# Recognizing a helical surface on a carboxymuconolactone decarboxylase family protein

A surface that mixes nonpolar and charged side chains poses a double problem. A binder can gain by hiding the nonpolar groups from water, but any charged group it covers needs either a new partner or a way back to solvent. The site considered here, on a carboxymuconolactone decarboxylase family protein from Bacilli, is such a surface: mostly helical, with leucines, a valine and a phenylalanine set among glutamates and a lysine.

Target sequence: MTLLEYSNIGNTPFEKLLGHNKNLLKYWNNLSDFLSSDGAISKELKEELRRLLAQQNGCQYCKAKGNPTNKFLNEKSLLCIGFVEVYLKSKQNIPESSISLLKETMTDEEIIELITFVLFTTAQQHLGAILRLSE

Starting minibinder, 66 residues: ESEARKLAKKLLPKYRKVVKELEEEIEKEDGEKKEELEEILYEVKRNGIGMIFEVPMKVKEIEEKQ

Computed backbone of the complex, before any changes:
């Protein structure tokens, strides 16, 4: 049972929690839609990263949506996965070596997309965890 | 931090070289031996990238205990 009642606005349980503030939900969804779409990082890889983050970020609803598949084997995908695993251990205390490693293969534009996606997804999963969102 | 960053930059080319050499060996094989080498390549790729992130972090960790 969630710690807040659901609003009548929004399509998913998560959105109904945000829907208590209609403008907040609107701006949240605009950024969420952008970050979750194909970009410098494929939509499929973003879903894999979301699953990895969900294992540790305390949101049962998010975790229930699937486990990591471990099917991404190209170097760029593995670098993104490796970065997420570092982030889960170190949080904001990311070593310079991790960023330097990403820069060997990725542009600054791609790296900022990755970092922003990871942090936004974490915020989403923490919000679910804070409010006891479950399946 | 500077030494960990230098180590990360050294390790990636070595990883790429190992992957390339294994791919070249796989091209020379067929049948069951090729399948076995492809499984080794999978493990090298997955664990290798993870270690490249992790080794510099562990070196820094050891240095900070001083």
């Amino acid at each position: 049972m969630t710690l807040l009642e659901y609003s009548n606005i929004g399509n998913t349980p998560f959105e109904k929690l945000l829907g208590h503030n209609k403008n907040l939900l609107k701006y949240w969804n605009n950024l969420s839609d952008f970050l979750s779409s194909d970009g410098a990082i494929s939509k499929e890889l973003k879903e894999e990263l979301r699953r990895l983050l969900a294992q540790q970020n305390g949101c049962q609803y998010c975790k229930a949506k699937g486990n990591p598949t471990n099917k991404f084997l190209n170097e760029k995908s593995l670098l993104c996965i490796g970065f997420v695993e570092v982030y889960l251990k170190s949080k904001q205390n990311i070593p310079e070596s991790s960023i330097s490693l990403l820069k060997e293969t990725m542009t600054d534009e791609e790296i900022i997309e990755l970092i922003t996606f990871v942090l936004f997804t974490t915020a989403q999963q923490h919000l679910g965890a804070i409010l006891r969102l479950s399946e | 931090e500077s030494e960990a960053r230098k180590l990360a930059k050294k390790l990636l080319p070595k990883y790429r070289k190992v992957v390339k050499e294994l791919e070249e060996e796989i091209e020379k094989e067929d049948g069951e031996k090729k399948e076995e080498l492809e499984e080794i390549l999978y493990e090298v790729k997955r664990n290798g990238i993870g270690m490249i992130f992790e080794v510099p972090m562990k070196v820094k960790e050891i240095e900070e205990k001083q």

All structures and binding outcomes below come from structure prediction rather than measurement, and are best read as plausible estimates. Each candidate carries one or more replacements and is compared with the parent sequence, meaning the best design up to that point.

## The middle of the binder's second helix

The first candidate, R46K, is predicted to bind much more weakly than the starting design. Binder Arg46 forms a hydrogen bond to Asn70 in a target loop, whereas the lysine variant cannot be placed reliably on the target. Since the positive charge is preserved, the reach or hydrogen-bonding geometry of arginine's guanidinium group is probably what matters.

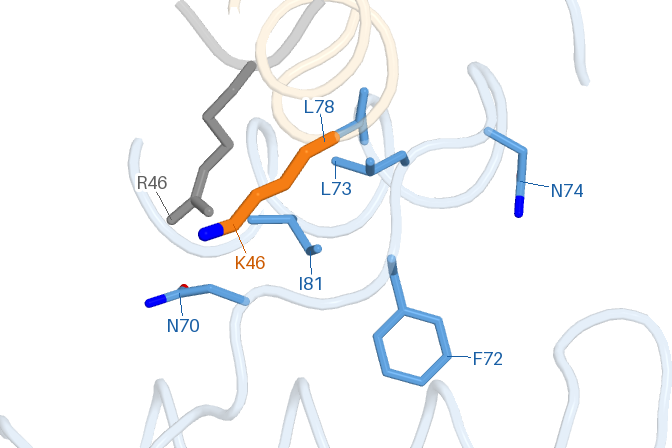
R46K, overlaid on the parent's pose near target Asn70, Leu73 and Leu78, with the old side chain in gray, the new one in orange and target residues in blue. Dashes in these pictures mark polar contacts in a single prediction; a bond that most other predictions lack is treated as absent in the text.

With F53M, the design is expected to be a weaker binder. Binder Phe53 rests in a largely nonpolar patch formed by target Leu79, Gly82, Phe83, Val86, Ser98 and Leu101. Methionine leaves the binding mode uncertain. Although also hydrophobic, its thin, flexible chain presumably covers this patch less well than a broad, rigid ring.

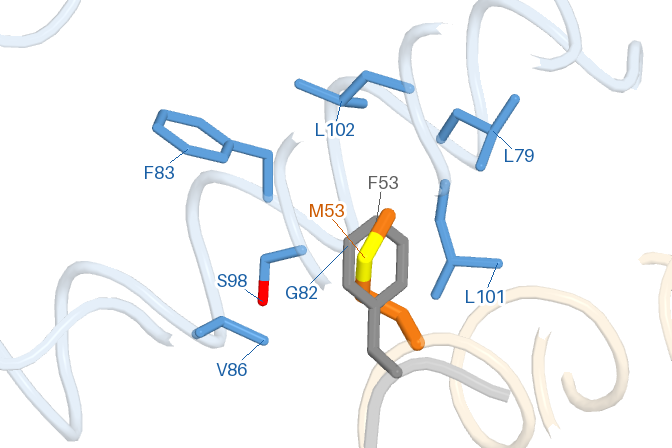
F53M among target Leu79, Gly82, Phe83, Val86, Ser98 and Leu101.

The G50K candidate is predicted to bind more tightly, and it becomes the parent sequence. Binder Gly50 has no lasting contact with the target, while the lysine just reaches target Glu85. Opposite charges attract even without close packing, and lysine also favors a helix more than glycine does. Either effect could contribute.

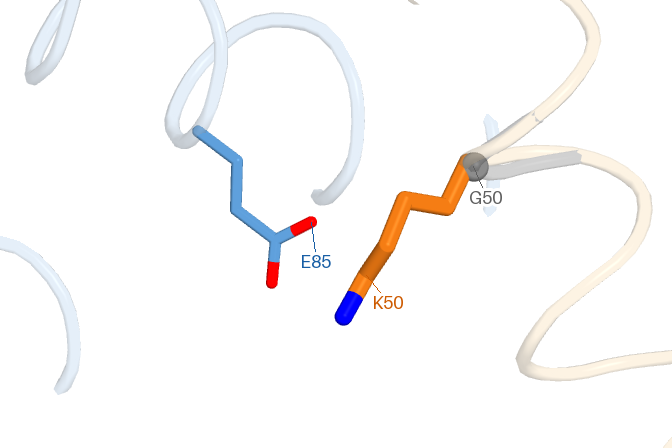
G50K beside target Glu85.

K45E gives a candidate expected to be a far weaker binder. In the parent sequence, Lys45 only grazes target Leu73 and Leu78, yet with glutamate no dependable complex emerges. Such light contacts do not explain the size of the effect, though reversing a charge near a glutamate-rich site may introduce repulsion.

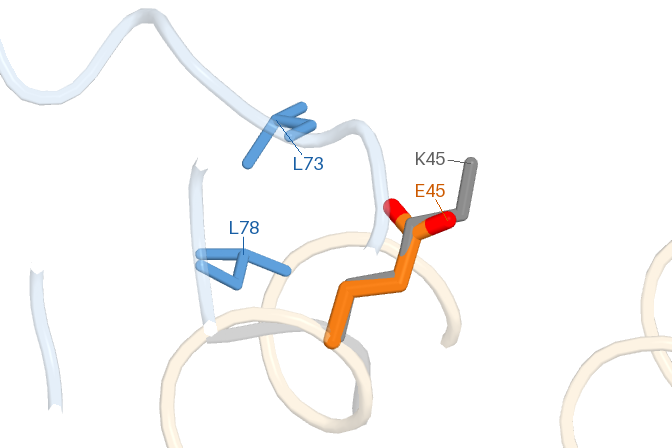
K45E near target Leu73 and Leu78.

The pair Y42L+K45V is predicted to bind much more weakly. Binder Tyr42 lies against target Leu73, which Lys45 brushes along with Leu78, and after the replacements the binder's position is in doubt. Losing the aromatic ring, losing the charge or placing a β-branched valine in a helix could each be responsible, and this candidate cannot separate them.

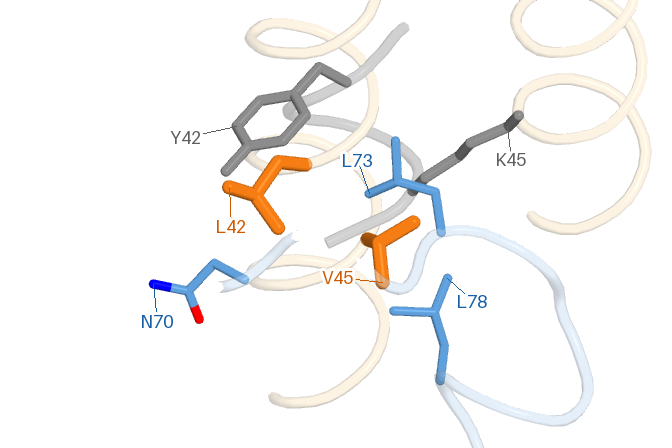
Y42L+K45V with target Asn70, Leu73 and Leu78.

## The first helix opposite target Glu75

With Y15K, the design is predicted to bind far more weakly. Binder Tyr15 makes only glancing contact with target Glu75 and Leu78, and the lysine variant has no well-defined placement. The contacts offer little explanation. One possibility is that the ring helps hold the binder's own helices in a suitable arrangement.

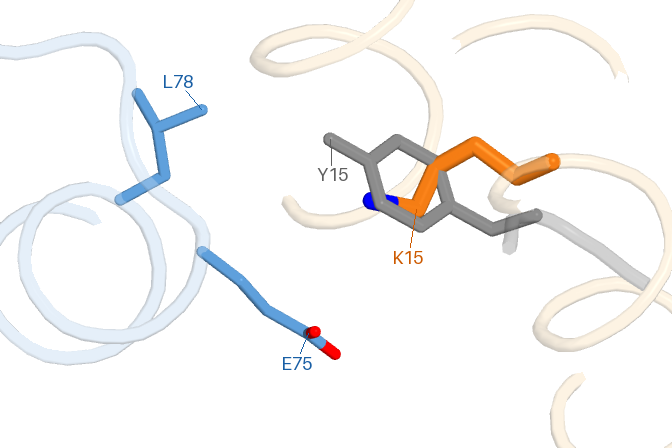
Y15K near target Glu75 and Leu78.

The R16L candidate is expected to be a weaker binder. Binder Arg16 forms a salt bridge with target Glu75 and a hydrogen bond to Thr105. Leucine still touches Glu75 but can make neither polar interaction. The binder shifts, bringing its Leu12, Tyr42 and Lys45 against target Leu79, Asn70 and Leu78, respectively, while its Arg5 leaves target Ser100. The new packing apparently does not repay what is lost.

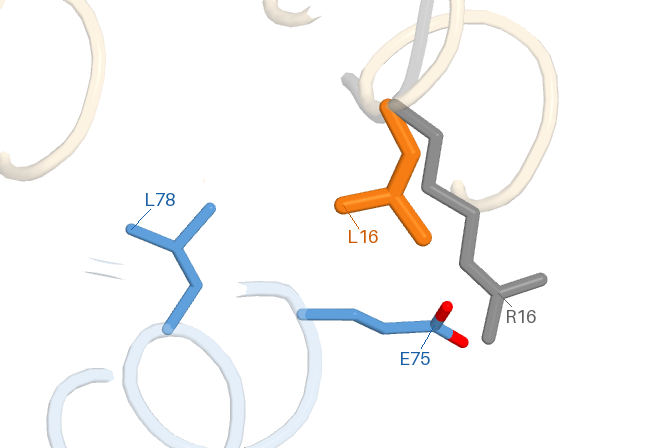
R16L near target Glu75 and Leu78, with the parent overlaid on the candidate's pose.

## The edge around target Lys89

M57F is predicted to leave binding about the same, so the parent sequence keeps methionine. Binder Met57, in the second helix, contacts target Val86 and Pro95, and phenylalanine extends this footprint to Lys89 and Ser90. Binder Arg5 and Pro56 also gain contact with target Ser97 and Pro95, respectively, but the salt bridge from binder Glu54 to target Lys89 disappears. The gains and the loss may cancel.

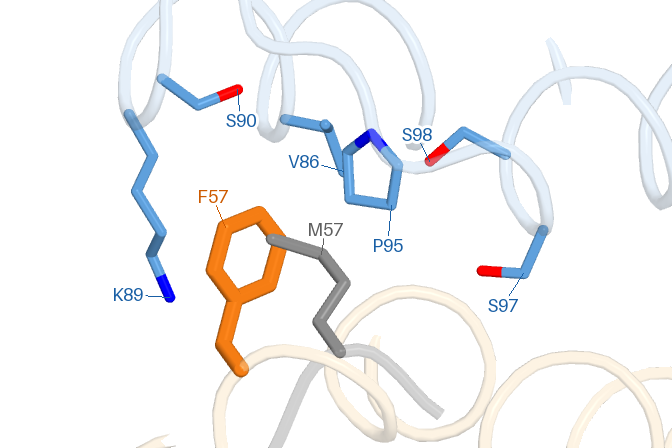
M57F beside target Val86, Lys89, Ser90 and Pro95.

## Along the target helix from Glu96 to Glu104, and its neighbors

The candidate E1Q+R5T is expected to be a stronger binder, and both replacements join G50K in the parent sequence. Binder Glu1 places a negative charge near target Glu96, which neutral glutamine merely brushes. In the first helix, Arg5 forms a salt bridge with Glu96 and touches target Ser100. Threonine instead sits against Glu96 and Ser97, hydrogen bonding to the former and to the backbone of the latter. Relief of repulsion and the new hydrogen bonds are both plausible causes, and neither replacement is tested alone.

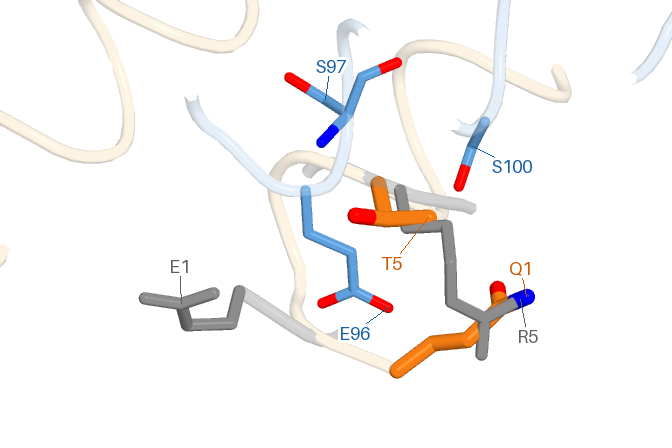
E1Q+R5T with target Glu96, Ser97 and Ser100.

K9R+F53K is predicted to bind much more weakly. In the parent sequence, Lys9 lightly touches target Glu104 and Phe53 occupies the nonpolar patch, but the candidate yields no trustworthy arrangement. Burying a lysine in that patch would be costly, and the earlier methionine result also points to position 53, although a contribution from Arg9 cannot be excluded.

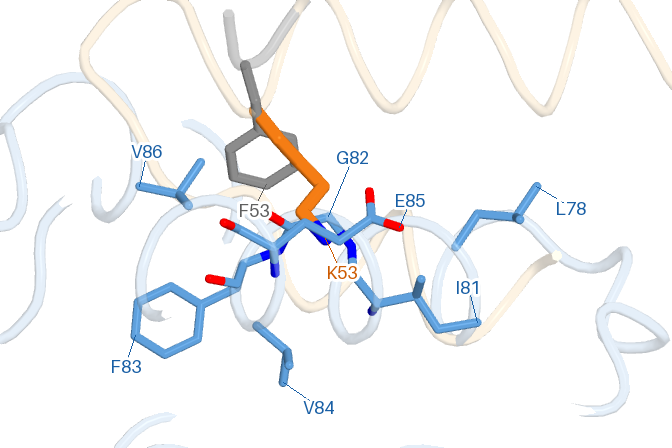
F53K, overlaid on the parent's pose near target Leu78, Gly82, Phe83 and Val86.

With K9L, the design is predicted to bind more tightly, and the leucine is carried forward. Where binder Lys9 only skims target Glu104, leucine settles against both Ser100 and Glu104. Polar residues have carbon atoms too, and leucine probably benefits from covering them. Elsewhere, the backbone of binder Ser2 gains a hydrogen bond to target Glu96, and binder Pro56 meets target Ser97.

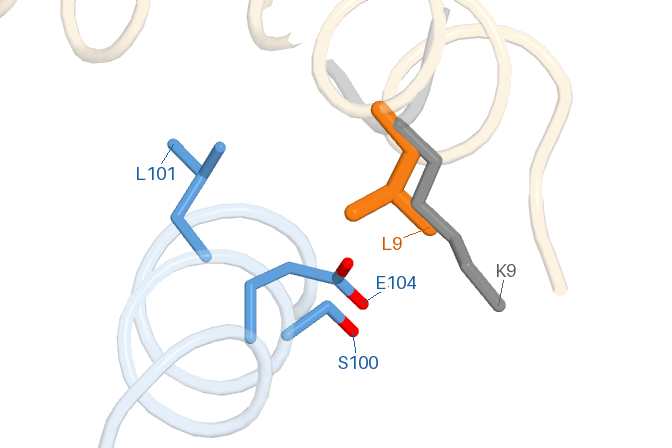
K9L facing target Ser100, Leu101 and Glu104.

The M57R candidate is expected to be a weaker binder than this new parent sequence. Binder Met57 now contacts target Val86, Lys89 and Pro95. Arginine keeps the same neighbors but brings a positive charge close to Lys89, which suggests a repulsion with no new interaction to offset it.

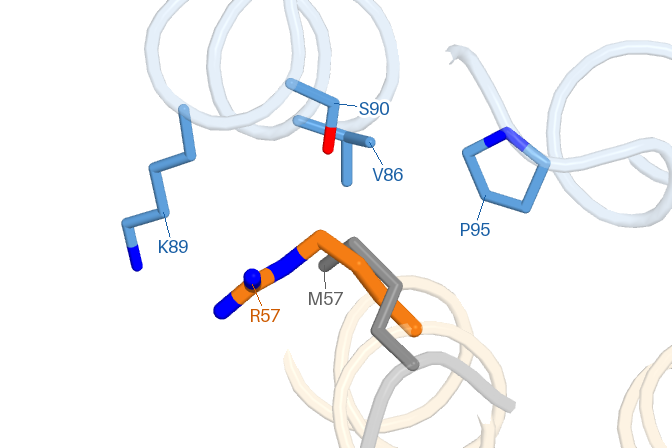
M57R beside target Val86, Lys89, Ser90 and Pro95.

S2A yields a design predicted to bind more weakly. Ser2, in the binder's N-terminal loop, hydrogen bonds through its backbone to target Glu96. Alanine makes no persistent contact, and binder Thr5 also loses its hydrogen bond and packing with Glu96. Because alanine has the same backbone, the serine hydroxyl probably helps to position this whole segment.

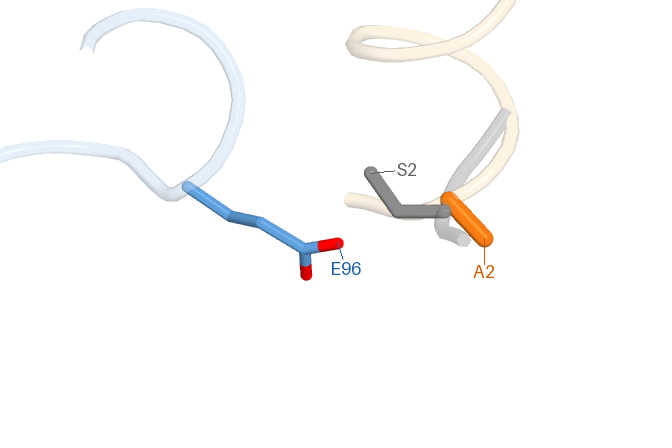
S2A near target Glu96.

With L9A, a weaker binder is expected. Alanine falls short of target Ser100 and Glu104, which binder Leu9 covers. The hydrogen bonds from binder Ser2 and Thr5 to target Glu96 vanish too, as does the contact of binder Lys45 with target Leu73. Taken with the lysine comparison, this suggests that position 9 benefits from both bulk and nonpolar character.

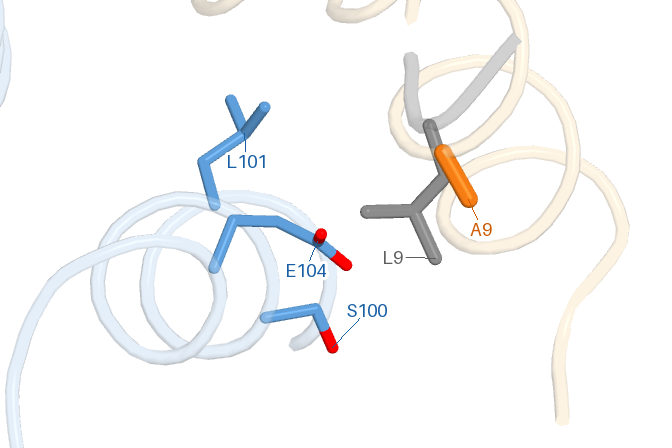
L9A facing target Ser100, Leu101 and Glu104.

The P56G candidate is predicted to bind more tightly and becomes the parent sequence. Binder Pro56, in the second helix, presses against target Ser97, which glycine scarcely reaches. Binder Lys60 gains contact with target Pro95, while Thr5 loses its packing against target Glu96. Proline constrains the backbone and lacks the amide hydrogen used in helical hydrogen bonds, so its removal may let this end of the helix settle more favorably.

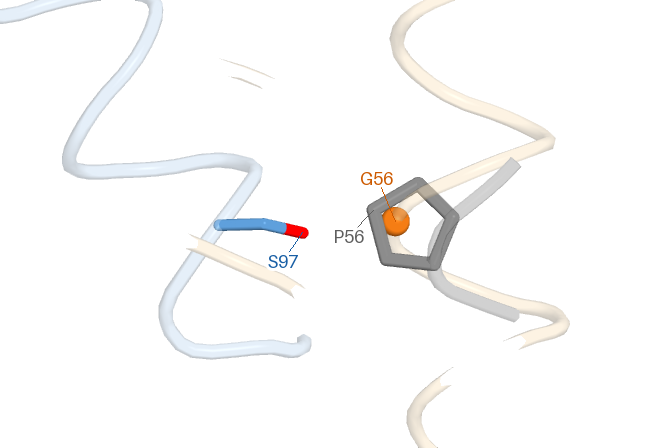
P56G beside target Ser97.

## The surrounding surface and the rim of the interface

K34R leaves predicted binding essentially unchanged and is not retained. Neither lysine nor arginine at this position in the binder's second helix makes sustained contact with the target, and the charge stays the same.

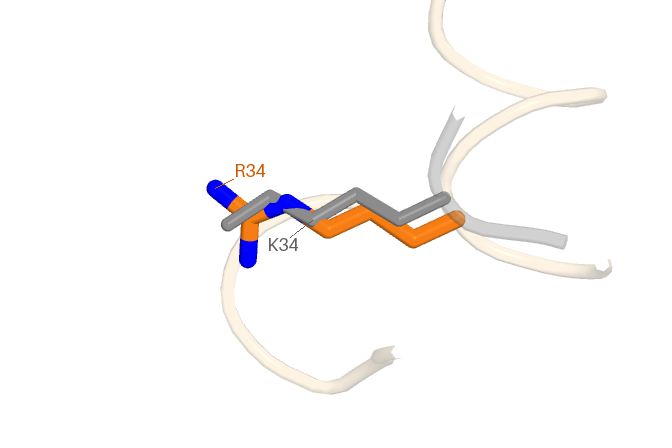
K34R, with no target residue near enough to be drawn.

The K6R candidate is expected to bind about as well as the parent sequence, which stays as it is. Although position 6 adjoins Thr5 in the binder's first helix, neither side chain engages the target consistently. Neighbors in a helix point roughly 100 degrees apart and can have very different roles.

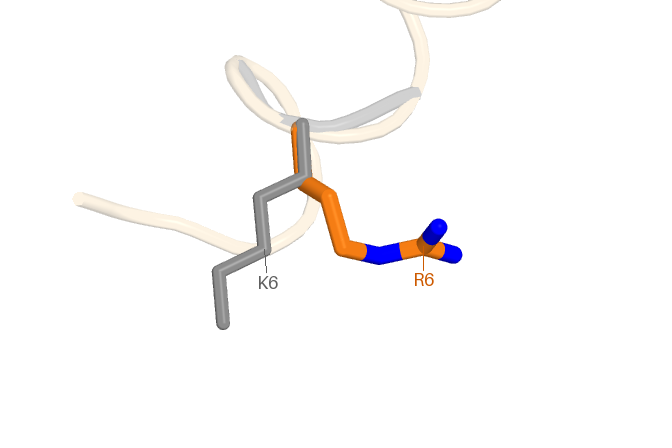
K6R, with no target residue within drawing range.

M57R, now made in the parent sequence containing Gly56, is predicted to bind about equally well and is not adopted. Here binder Met57 contacts only target Lys89, whereas arginine also reaches Val86 and Pro95. Its charge is still close to Lys89, but binder Lys50 gains a salt bridge to target Glu85 and Thr5 regains packing against target Glu96. These gains may offset the repulsion, which would explain why the same replacement fares differently in the two backgrounds.

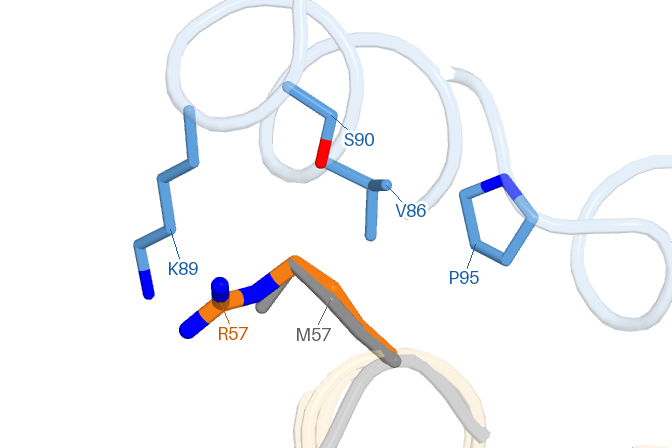
M57R in the Gly56 background, with target Val86, Lys89, Ser90 and Pro95.

## The interface as a whole

The best design carries E1Q+R5T+K9L+G50K+P56G and is predicted to bind much more tightly than the starting design, with a confidently modelled interface.

Final sequence: QSEATKLALKLLPKYRKVVKELEEEIEKEDGEKKEELEEILYEVKRNGIKMIFEVGMKVKEIEEKQ

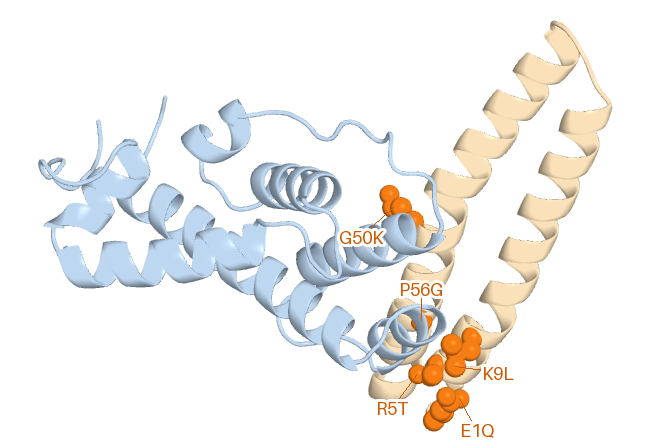
The final complex, with the target in pale blue, the binder in pale orange and side chains that differ from the start as orange spheres.

The predictions favor a nonpolar center built around an aromatic ring at binder position 53. In the final model, binder Ile49 extends this center over target Leu78 and Leu79, while binder Ala8, Leu9, Leu12 and Ile52 gather around target Leu101. Of these supporting positions only 9 is varied, and leucine is preferred there to lysine or alanine.

Around the center, the predictions favor matched polar groups: arginine at binder position 46 for target Asn70, arginine at 16 for Glu75, and lysine at 50 near Glu85. Target Glu96 is well served by the small hydroxyl-bearing Ser2 and Thr5 of the binder, in combination with a neutral residue at position 1. Glycine is preferred to proline at binder position 56, while 57 accepts methionine or phenylalanine.

The predictions argue against replacing binder Phe53, putting lysine at 15 or 46, reversing the charge at 45, or exchanging Tyr42 and Lys45 together for aliphatic residues. Arginine at 57, close to target Lys89, is at best neutral for predicted binding. Where the binder meets this site, matching charge or hydrophobicity appears insufficient unless the side chain also has a suitable shape and reach.